Editing a nanobody against the chaperone CesT

A phenylalanine on a loop of the target, the Tir chaperone protein CesT from Chromobacterium, offered this nanobody an oily ring right beside a charged aspartate. All structures and binding changes described here came from computation, not laboratory measurement.

Target sequence: MHDLTAFHHCAAELLRHLGFDAPQPAAGQEVVSLTVEQRFTLHLGAIDQDSWFMQADLGDALPSPSAALLERALRGNQIAARPWQPVAALDTEGRLGCWLRLPSHGVDLPMLAAALDALIAAAEDLLGQAEAALPR

Starting nanobody, numbered sequentially along its chain: QVQLVESGGGLVQAGGSLRLSCGASGTTLPPFYMGWYRQASGKQRELVASIIGDRISYYADSVKGRFTISRDNAKNTVYLQMNSLKPEDTAVYYCKAKLRGGDEVYEYWGQGTQVTVSS

The predicted pose of the binder on its target:
């Protein structure tokens, strides 16, 4: 168990920046979650003492992503000249999502906000493509 | 003056559903935050669900999967759909709104609506 104090402080600052009342986390709470437009869930979590993550889980919205959508997701993973580039991936159960790894040291609110915006934009792009061609 | 009026509370059997509504009046712009809080007898008021604009929402762990917050910005109304209700959901439910005025944030509370879940 690593020290979660910095993670909890940064998570609370991000929530306040978004306009929420920041909830008091449980002492061992390693993940904070938000729901976007009742369509997907965002997770902000601690990996270890050096790394945090942000993740968008699209599995409920996209239970059977098409091959075309997966190819688009892979094409989006190529290196780009942008500060934050979410990685699209399938988990072991085939659930589509995207994620970012963040350093735990030197993380400030502008960094968190920019990363979150990039993650939401990536998730919405994937959802928009899937909705144009609903799977059977 | 800004007013928040809750409605939709009542008595319901466990496993049942209720839909709470909260209308905001006396505002020139829609609140950027609206949320539902609850206070059971003898306990502190706790956040149940909240929403920024009509887009990003937060749920307390105790209500995830059972409660849904949503919003109609044209009517400045927030809703809380409560399904699979349990006796521990019994509380006075309060609506909260946050409005921007220049660089300042103003907070407003409703008077509350009672929800009682019988076993």

Initially, binder Tyr33 in CDR1 and several CDR2 residues surrounded target Phe20, while the CDR2 backbone hydrogen-bonded to a target strand at Thr35. The binder's framework Tyr37 and CDR3 lysines engaged target Asp21.

Next to the starting design, the p.Lys96Met + p.Lys98Leu mutant was predicted to bind far worse. Both CDR3 lysines had formed salt bridges with target Asp21, and Lys98 had also hydrogen-bonded to the target's Gly19 backbone. No reliable binding arrangement emerged, plausibly because hydrophobic side chains could supply neither interaction.

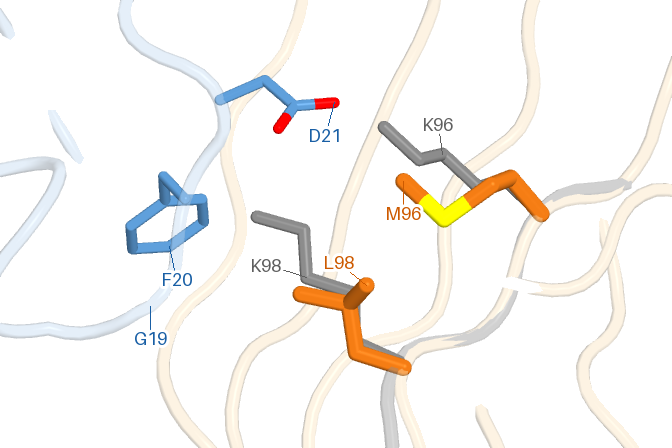
Edits p.Lys96Met + p.Lys98Leu are overlaid on the earlier pose, with old side chains gray, new ones orange, and target Gly19, Phe20 and Asp21 blue. These views use one predicted model apiece and draw its polar contacts as dashes; the discussion ignores those that don't recur across predictions.

The p.Ser50Gly + p.Ser57Ala mutant looked like an improvement in the predictions and became the best design so far. In CDR2, Gly50 largely gave up serine's contact with target Phe20. Ala57 lost a side-chain hydrogen bond to target Thr35 but kept the backbone pairing. Neither hydroxyl seemed necessary, though these losses did not explain the gain.

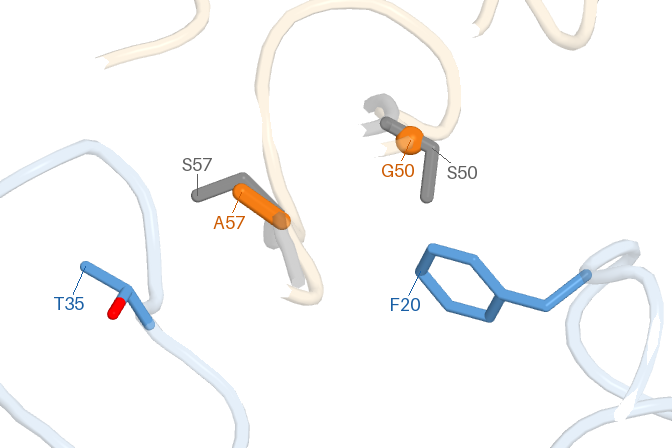
Edits p.Ser50Gly + p.Ser57Ala appear with target Phe20 and Thr35.

The pair p.Gly50Ala + p.Asp54Leu seemed to diminish predicted affinity and was dropped. Binder Ala50 restored packing against target Phe20, position 54 still only grazed target Glu37, and binder Asp61 reached target Gln29. Extra contact was evidently no guarantee of improvement.

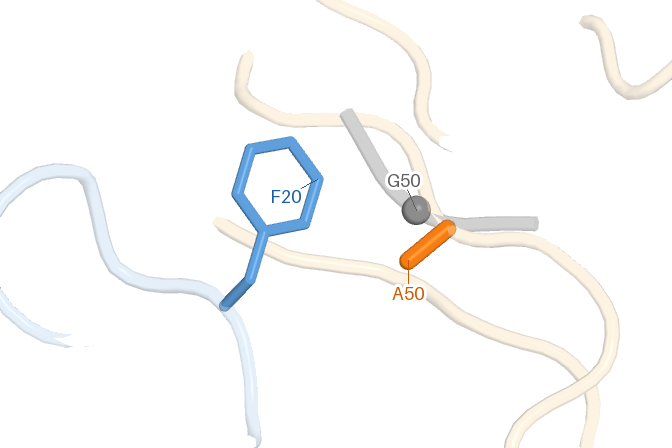
Edit p.Gly50Ala is shown beside target Phe20.

The p.Ile51Leu + p.Tyr58Gly mutant's computed affinity decreased sharply, and it could not be placed with confidence. In CDR2, Ile51 had hardly met the target, whereas Tyr58 had covered target Phe20, Pro23 and Leu34. Stripping that hydrophobic cover was the likelier cause.

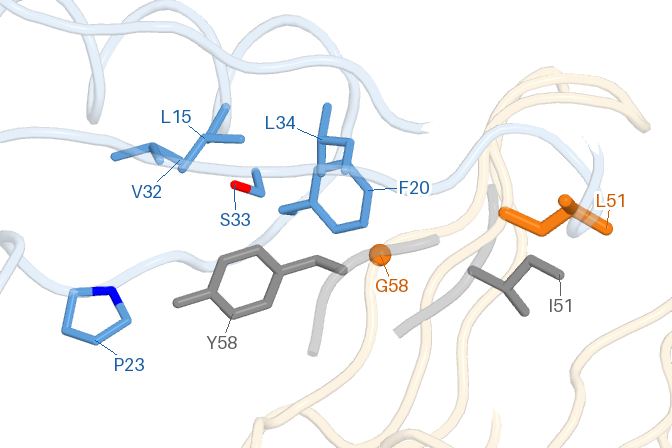
Edits p.Ile51Leu + p.Tyr58Gly appear with target Phe20, Pro23 and Leu34.

Compared with the best design so far, p.Ala57Tyr + p.Lys98Phe was predicted to bind far worse, with no convincing complex. Phenylalanine could not replace the lysine's bonds to target Gly19 and Asp21, and a bulky tyrosine may have disturbed the backbone pairing at target Thr35.

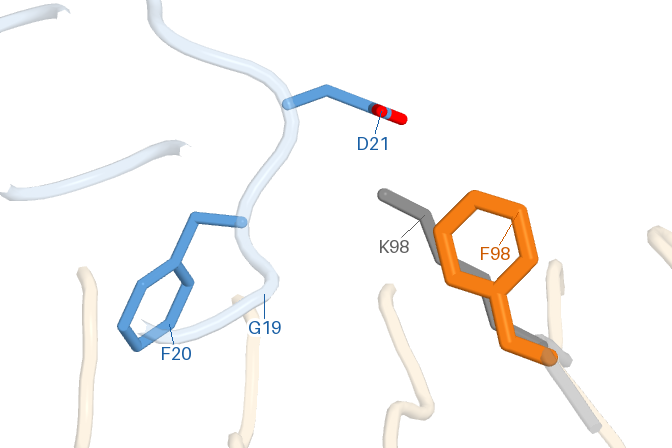
Edit p.Lys98Phe is overlaid on the earlier pose near target Gly19, Phe20 and Asp21.

Honestly, the p.Ile52Ala + p.Ala57Ser mutant looked like a wash in the predictions, and it was not kept. The smaller Ala52 in CDR2 still touched target Leu18 and Phe20 but lost Gly19, while binder Ser57 preserved the backbone pairing. Binder Tyr33 and Ile56 picked up target Gly19 and Leu18 respectively, perhaps compensating.

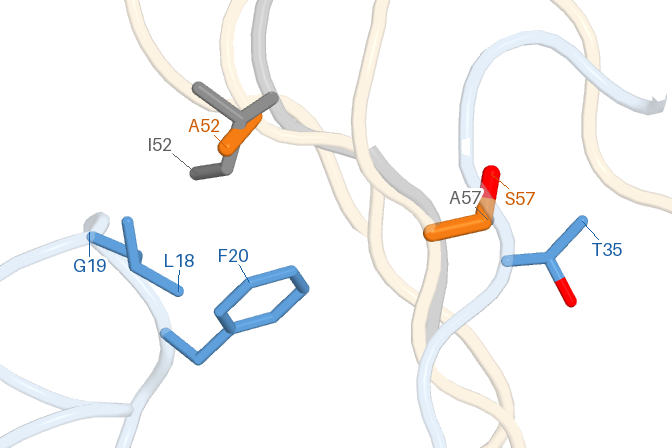
Edits p.Ile52Ala + p.Ala57Ser appear with target Leu18, Gly19, Phe20 and Thr35.

Together, p.Tyr58Leu + p.Lys98Phe seemed to diminish modelled affinity greatly, leaving no trustworthy pose. The binder lost both an aromatic ring over target Phe20 and a charge beside target Asp21. Every mutant lacking Lys98 had fared badly, which cast suspicion on that edit without isolating it.

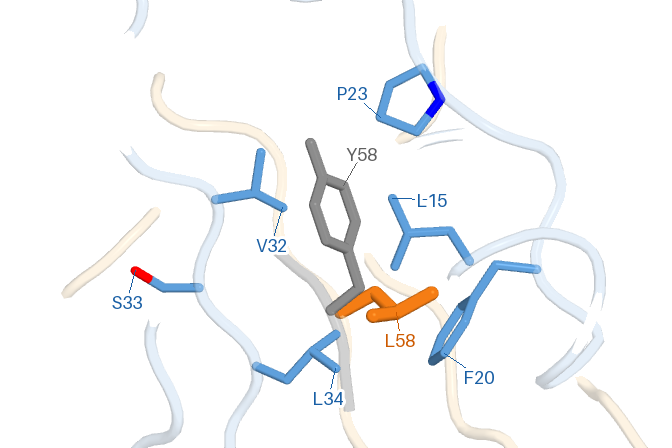
Edit p.Tyr58Leu is overlaid on the earlier pose near target Phe20, Pro23 and Leu34.

The p.Phe32His + p.Ile52Lys mutant's predicted affinity fell steeply. Phe32 in CDR1 had only brushed target Gly19, while binder Ile52 had rested against target Leu18, Gly19 and Phe20. Without a dependable new pose, the contacts could not show which edit did the harm.

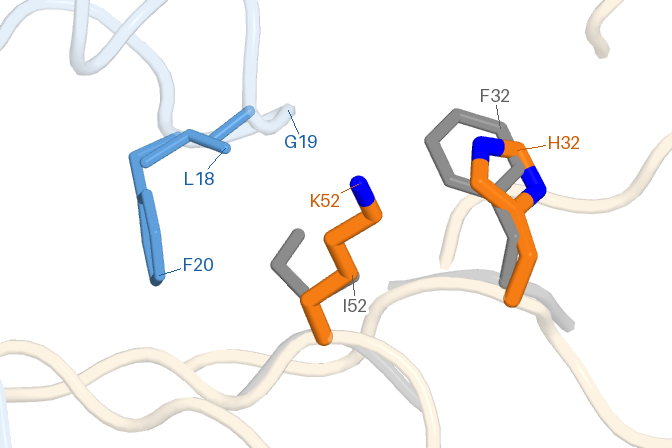
Edits p.Phe32His + p.Ile52Lys are drawn with target Leu18, Gly19 and Phe20.

Next to the best design so far, p.Ile52Arg + p.Tyr58Leu was predicted to bind far better, and both edits were carried forward. Binder Arg52 lay against target Leu18 and Phe20 and added a hydrogen bond to the Leu18 backbone. Binder Leu58 retained target Phe20 and Leu34 while trading Pro23 for Leu15. Arginine's long reach and flat, hydrogen-donating tip may have offered a fit that lysine lacked, and leucine suited the oily patch, but neither edit could claim sole credit. Leu58's presence here also pointed to p.Lys98Phe as the earlier problem.

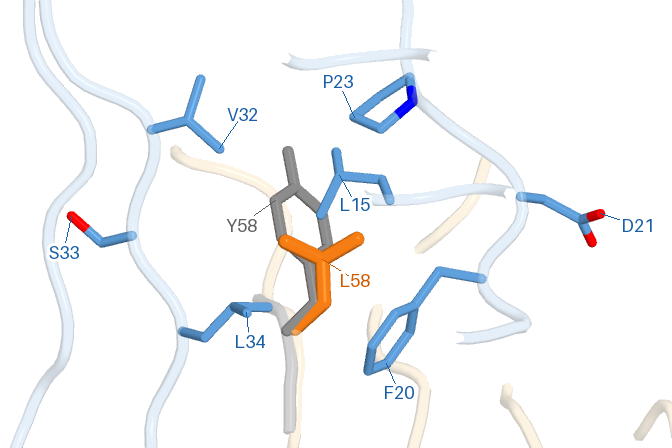
Edit p.Tyr58Leu appears among target Leu15, Phe20, Pro23 and Leu34.

The p.Phe32Asn + p.Tyr33Ser mutant looked like a large step backward in the predictions. In CDR1, Asn32 made no lasting contact, and Ser33 hydrogen-bonded to the target's Gly19 backbone instead of covering Phe20. Binder Arg52 also lost that ring. The new polar bond apparently could not repay the lost packing.

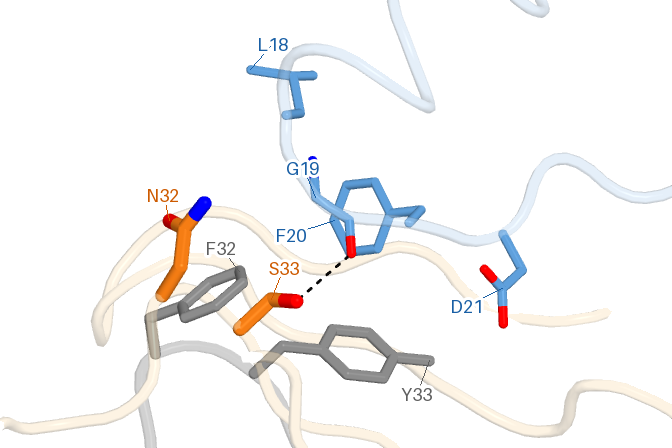
Edits p.Phe32Asn + p.Tyr33Ser are shown with target Leu18 through Asp21.

The pair p.Tyr33Gly + p.Leu58Ile seemed to cut computed affinity severely and gave no credible complex. Glycine removed the binder's tyrosine ring from target Phe20, while isoleucine, branching closer to the backbone than leucine, may have fitted poorly against target Leu15, Phe20 and Leu34.

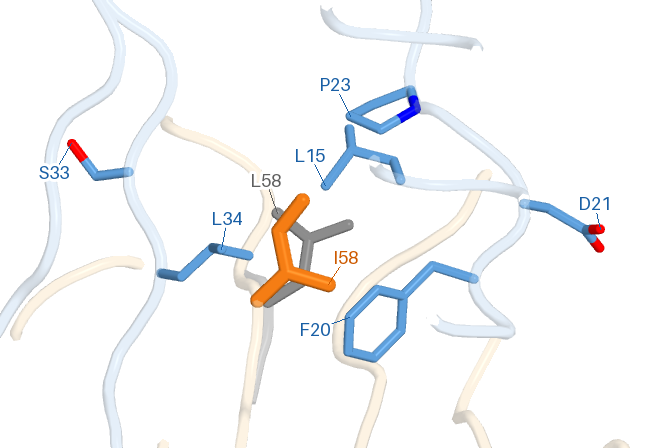
Edit p.Leu58Ile is drawn with target Leu15, Phe20 and Leu34.

The p.Ile56Leu + p.Tyr59Val mutant's predicted affinity was roughly maintained, and the best design so far stood. In CDR2, Leu56 still met target Phe20 and Leu34, while Val59 lost a marginal contact with target Thr35. Elsewhere, new packing on target Pro23 and Gln29 may have offset lost packing on Leu18 and the lost bonds between binder Arg55 and target Glu37.

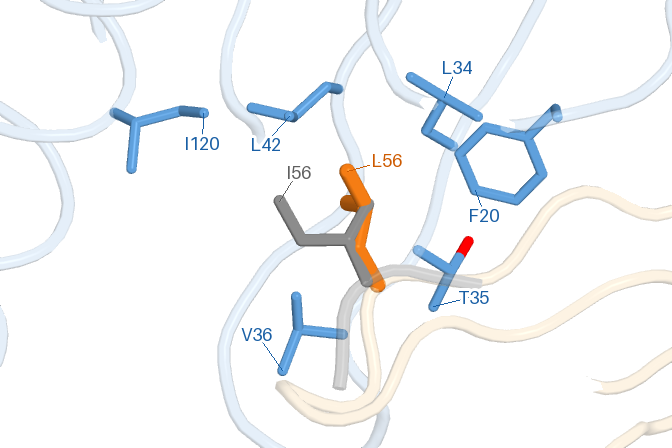
Edit p.Ile56Leu appears with target Phe20, Leu34 and Val36.

Against the best design so far, p.Ile51Glu + p.Ala57His was expected to bind far worse, and its placement was uncertain. Binder Ile51 had scarcely touched target Phe20, so a charge there may have upset the nanobody's own packing. Alternatively, histidine may have crowded the pairing with target Thr35.

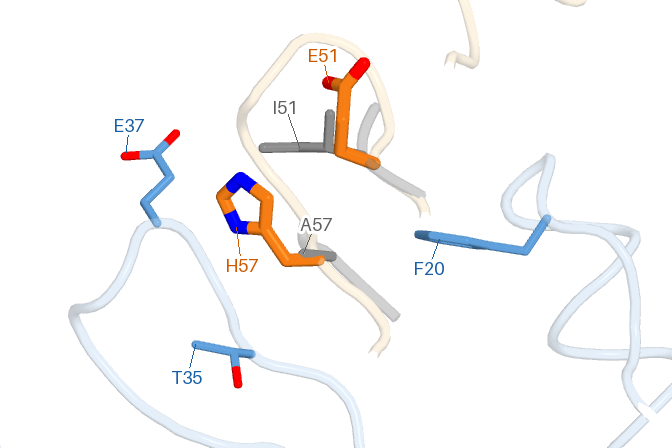
Edits p.Ile51Glu + p.Ala57His are shown with target Phe20, Thr35 and Glu37.

The p.Arg52Leu + p.Ile56Leu mutant looked like a step backward in predicted binding. Binder Leu52 lay along target Leu18, Gly19 and Phe20 but could not donate arginine's hydrogen bond, and binder Leu56 lost target Leu34. Since Leu56 had been tolerated before, the missing arginine was the stronger suspect.

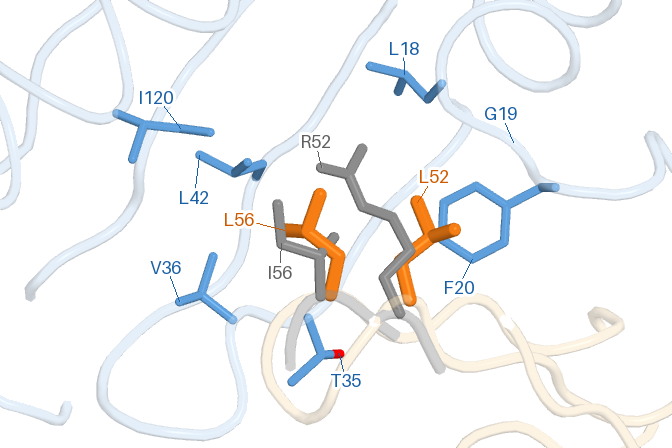
Edits p.Arg52Leu + p.Ile56Leu appear with target Leu18, Gly19, Phe20 and Val36.

Together, p.Leu58Pro + p.Lys96Arg seemed to diminish modelled affinity drastically, with no reliable pose. Proline may have distorted the CDR2 backbone where leucine had met target Leu15, Phe20 and Leu34. Arginine preserved the charge that had paired with target Asp21, but changed its geometry.

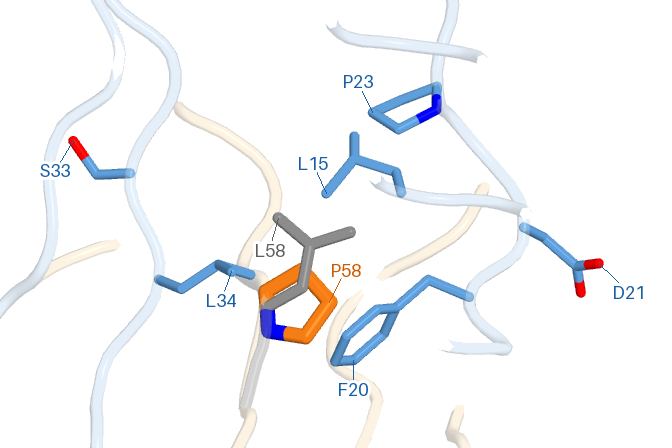
Edit p.Leu58Pro is overlaid on the earlier pose near target Leu15, Phe20 and Leu34.

The p.Ala57Leu + p.Leu58Gly mutant's computed affinity decreased greatly, and no convincing arrangement was found. Glycine removed the side chain that had covered the target's hydrophobic patch. A leucine at binder position 57, which had engaged target Thr35 through its backbone, apparently could not substitute.

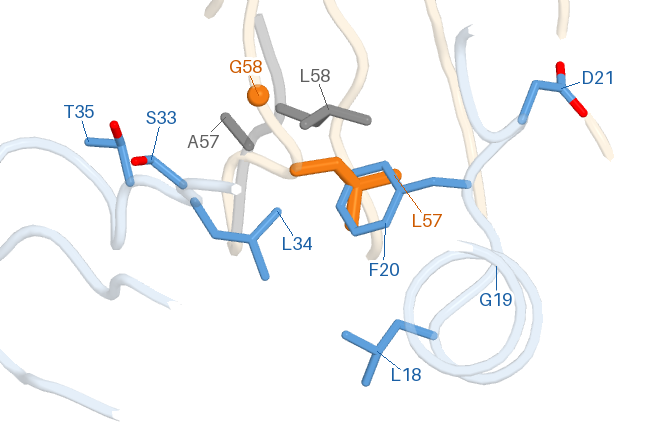
Edits p.Ala57Leu + p.Leu58Gly are overlaid on the earlier pose near target Phe20, Leu34 and Thr35.

Next to the best design so far, p.Phe32Ser + p.Lys96Met was predicted to bind far worse. Binder Met96 touched target Asp21 but could not form a salt bridge, and binder Ser32 had no stable contact. Packing on target Leu18 and a backbone bond to Glu37 also disappeared. The lost charge was a plausible cause, although every mutant replacing Phe32 had also fared badly.

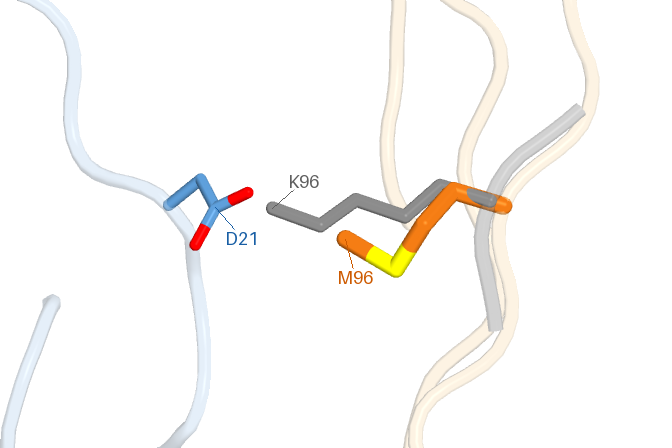
Edit p.Lys96Met is shown beside target Asp21.

The p.Ile56Met + p.Gly101Glu mutant looked like an improvement in predicted binding and was kept. The longer, flexible Met56 retained target Phe20 and Leu34 and reached Val36, while Glu101 in CDR3 made no persistent contact. Binder framework Leu47 gained target Pro23, although packing on target Leu18 and binder Arg55's bonds to target Glu37 were lost. Methionine's reach offered the readiest explanation, but neither edit was tested alone.

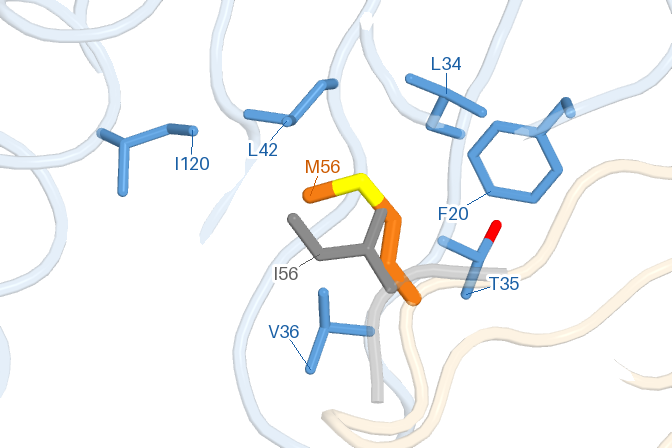
Edit p.Ile56Met appears with target Phe20, Leu34, Val36, Leu42 and Ile120.

The best design overall carried p.Ser50Gly + p.Ile52Arg + p.Ile56Met + p.Ser57Ala + p.Tyr58Leu + p.Gly101Glu. It had a confidently modelled interface and was predicted to bind far better than the start.

Final sequence: QVQLVESGGGLVQAGGSLRLSCGASGTTLPPFYMGWYRQASGKQRELVAGIRGDRMALYADSVKGRFTISRDNAKNTVYLQMNSLKPEDTAVYYCKAKLREGDEVYEYWGQGTQVTVSS

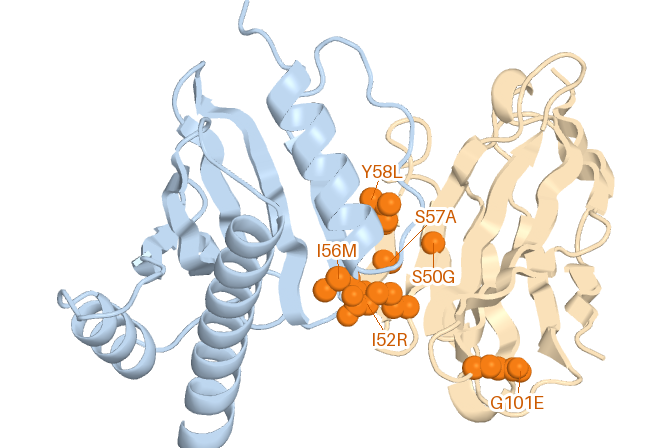
The final complex shows the target in pale blue and the binder in pale orange, with side chains differing from the start as orange spheres.

The predictions favored a binder that enclosed target Phe20 and its hydrophobic neighbors with an aromatic Tyr33, a flexible Met56 and an aliphatic Leu58, plus an Arg52 that also hydrogen-bonded to the target's Leu18 backbone. They favored small residues at binder positions 50 and 57, the latter pairing its backbone with target Thr35, and positive Lys96 and Lys98 alongside hydrogen-bonding Tyr37 to meet target Asp21. With the caution that all edits came in pairs, they argued against neutralizing those lysines, shrinking Tyr33, replacing Phe32 or Ile51, adding bulk at 57, or putting glycine or proline at 58.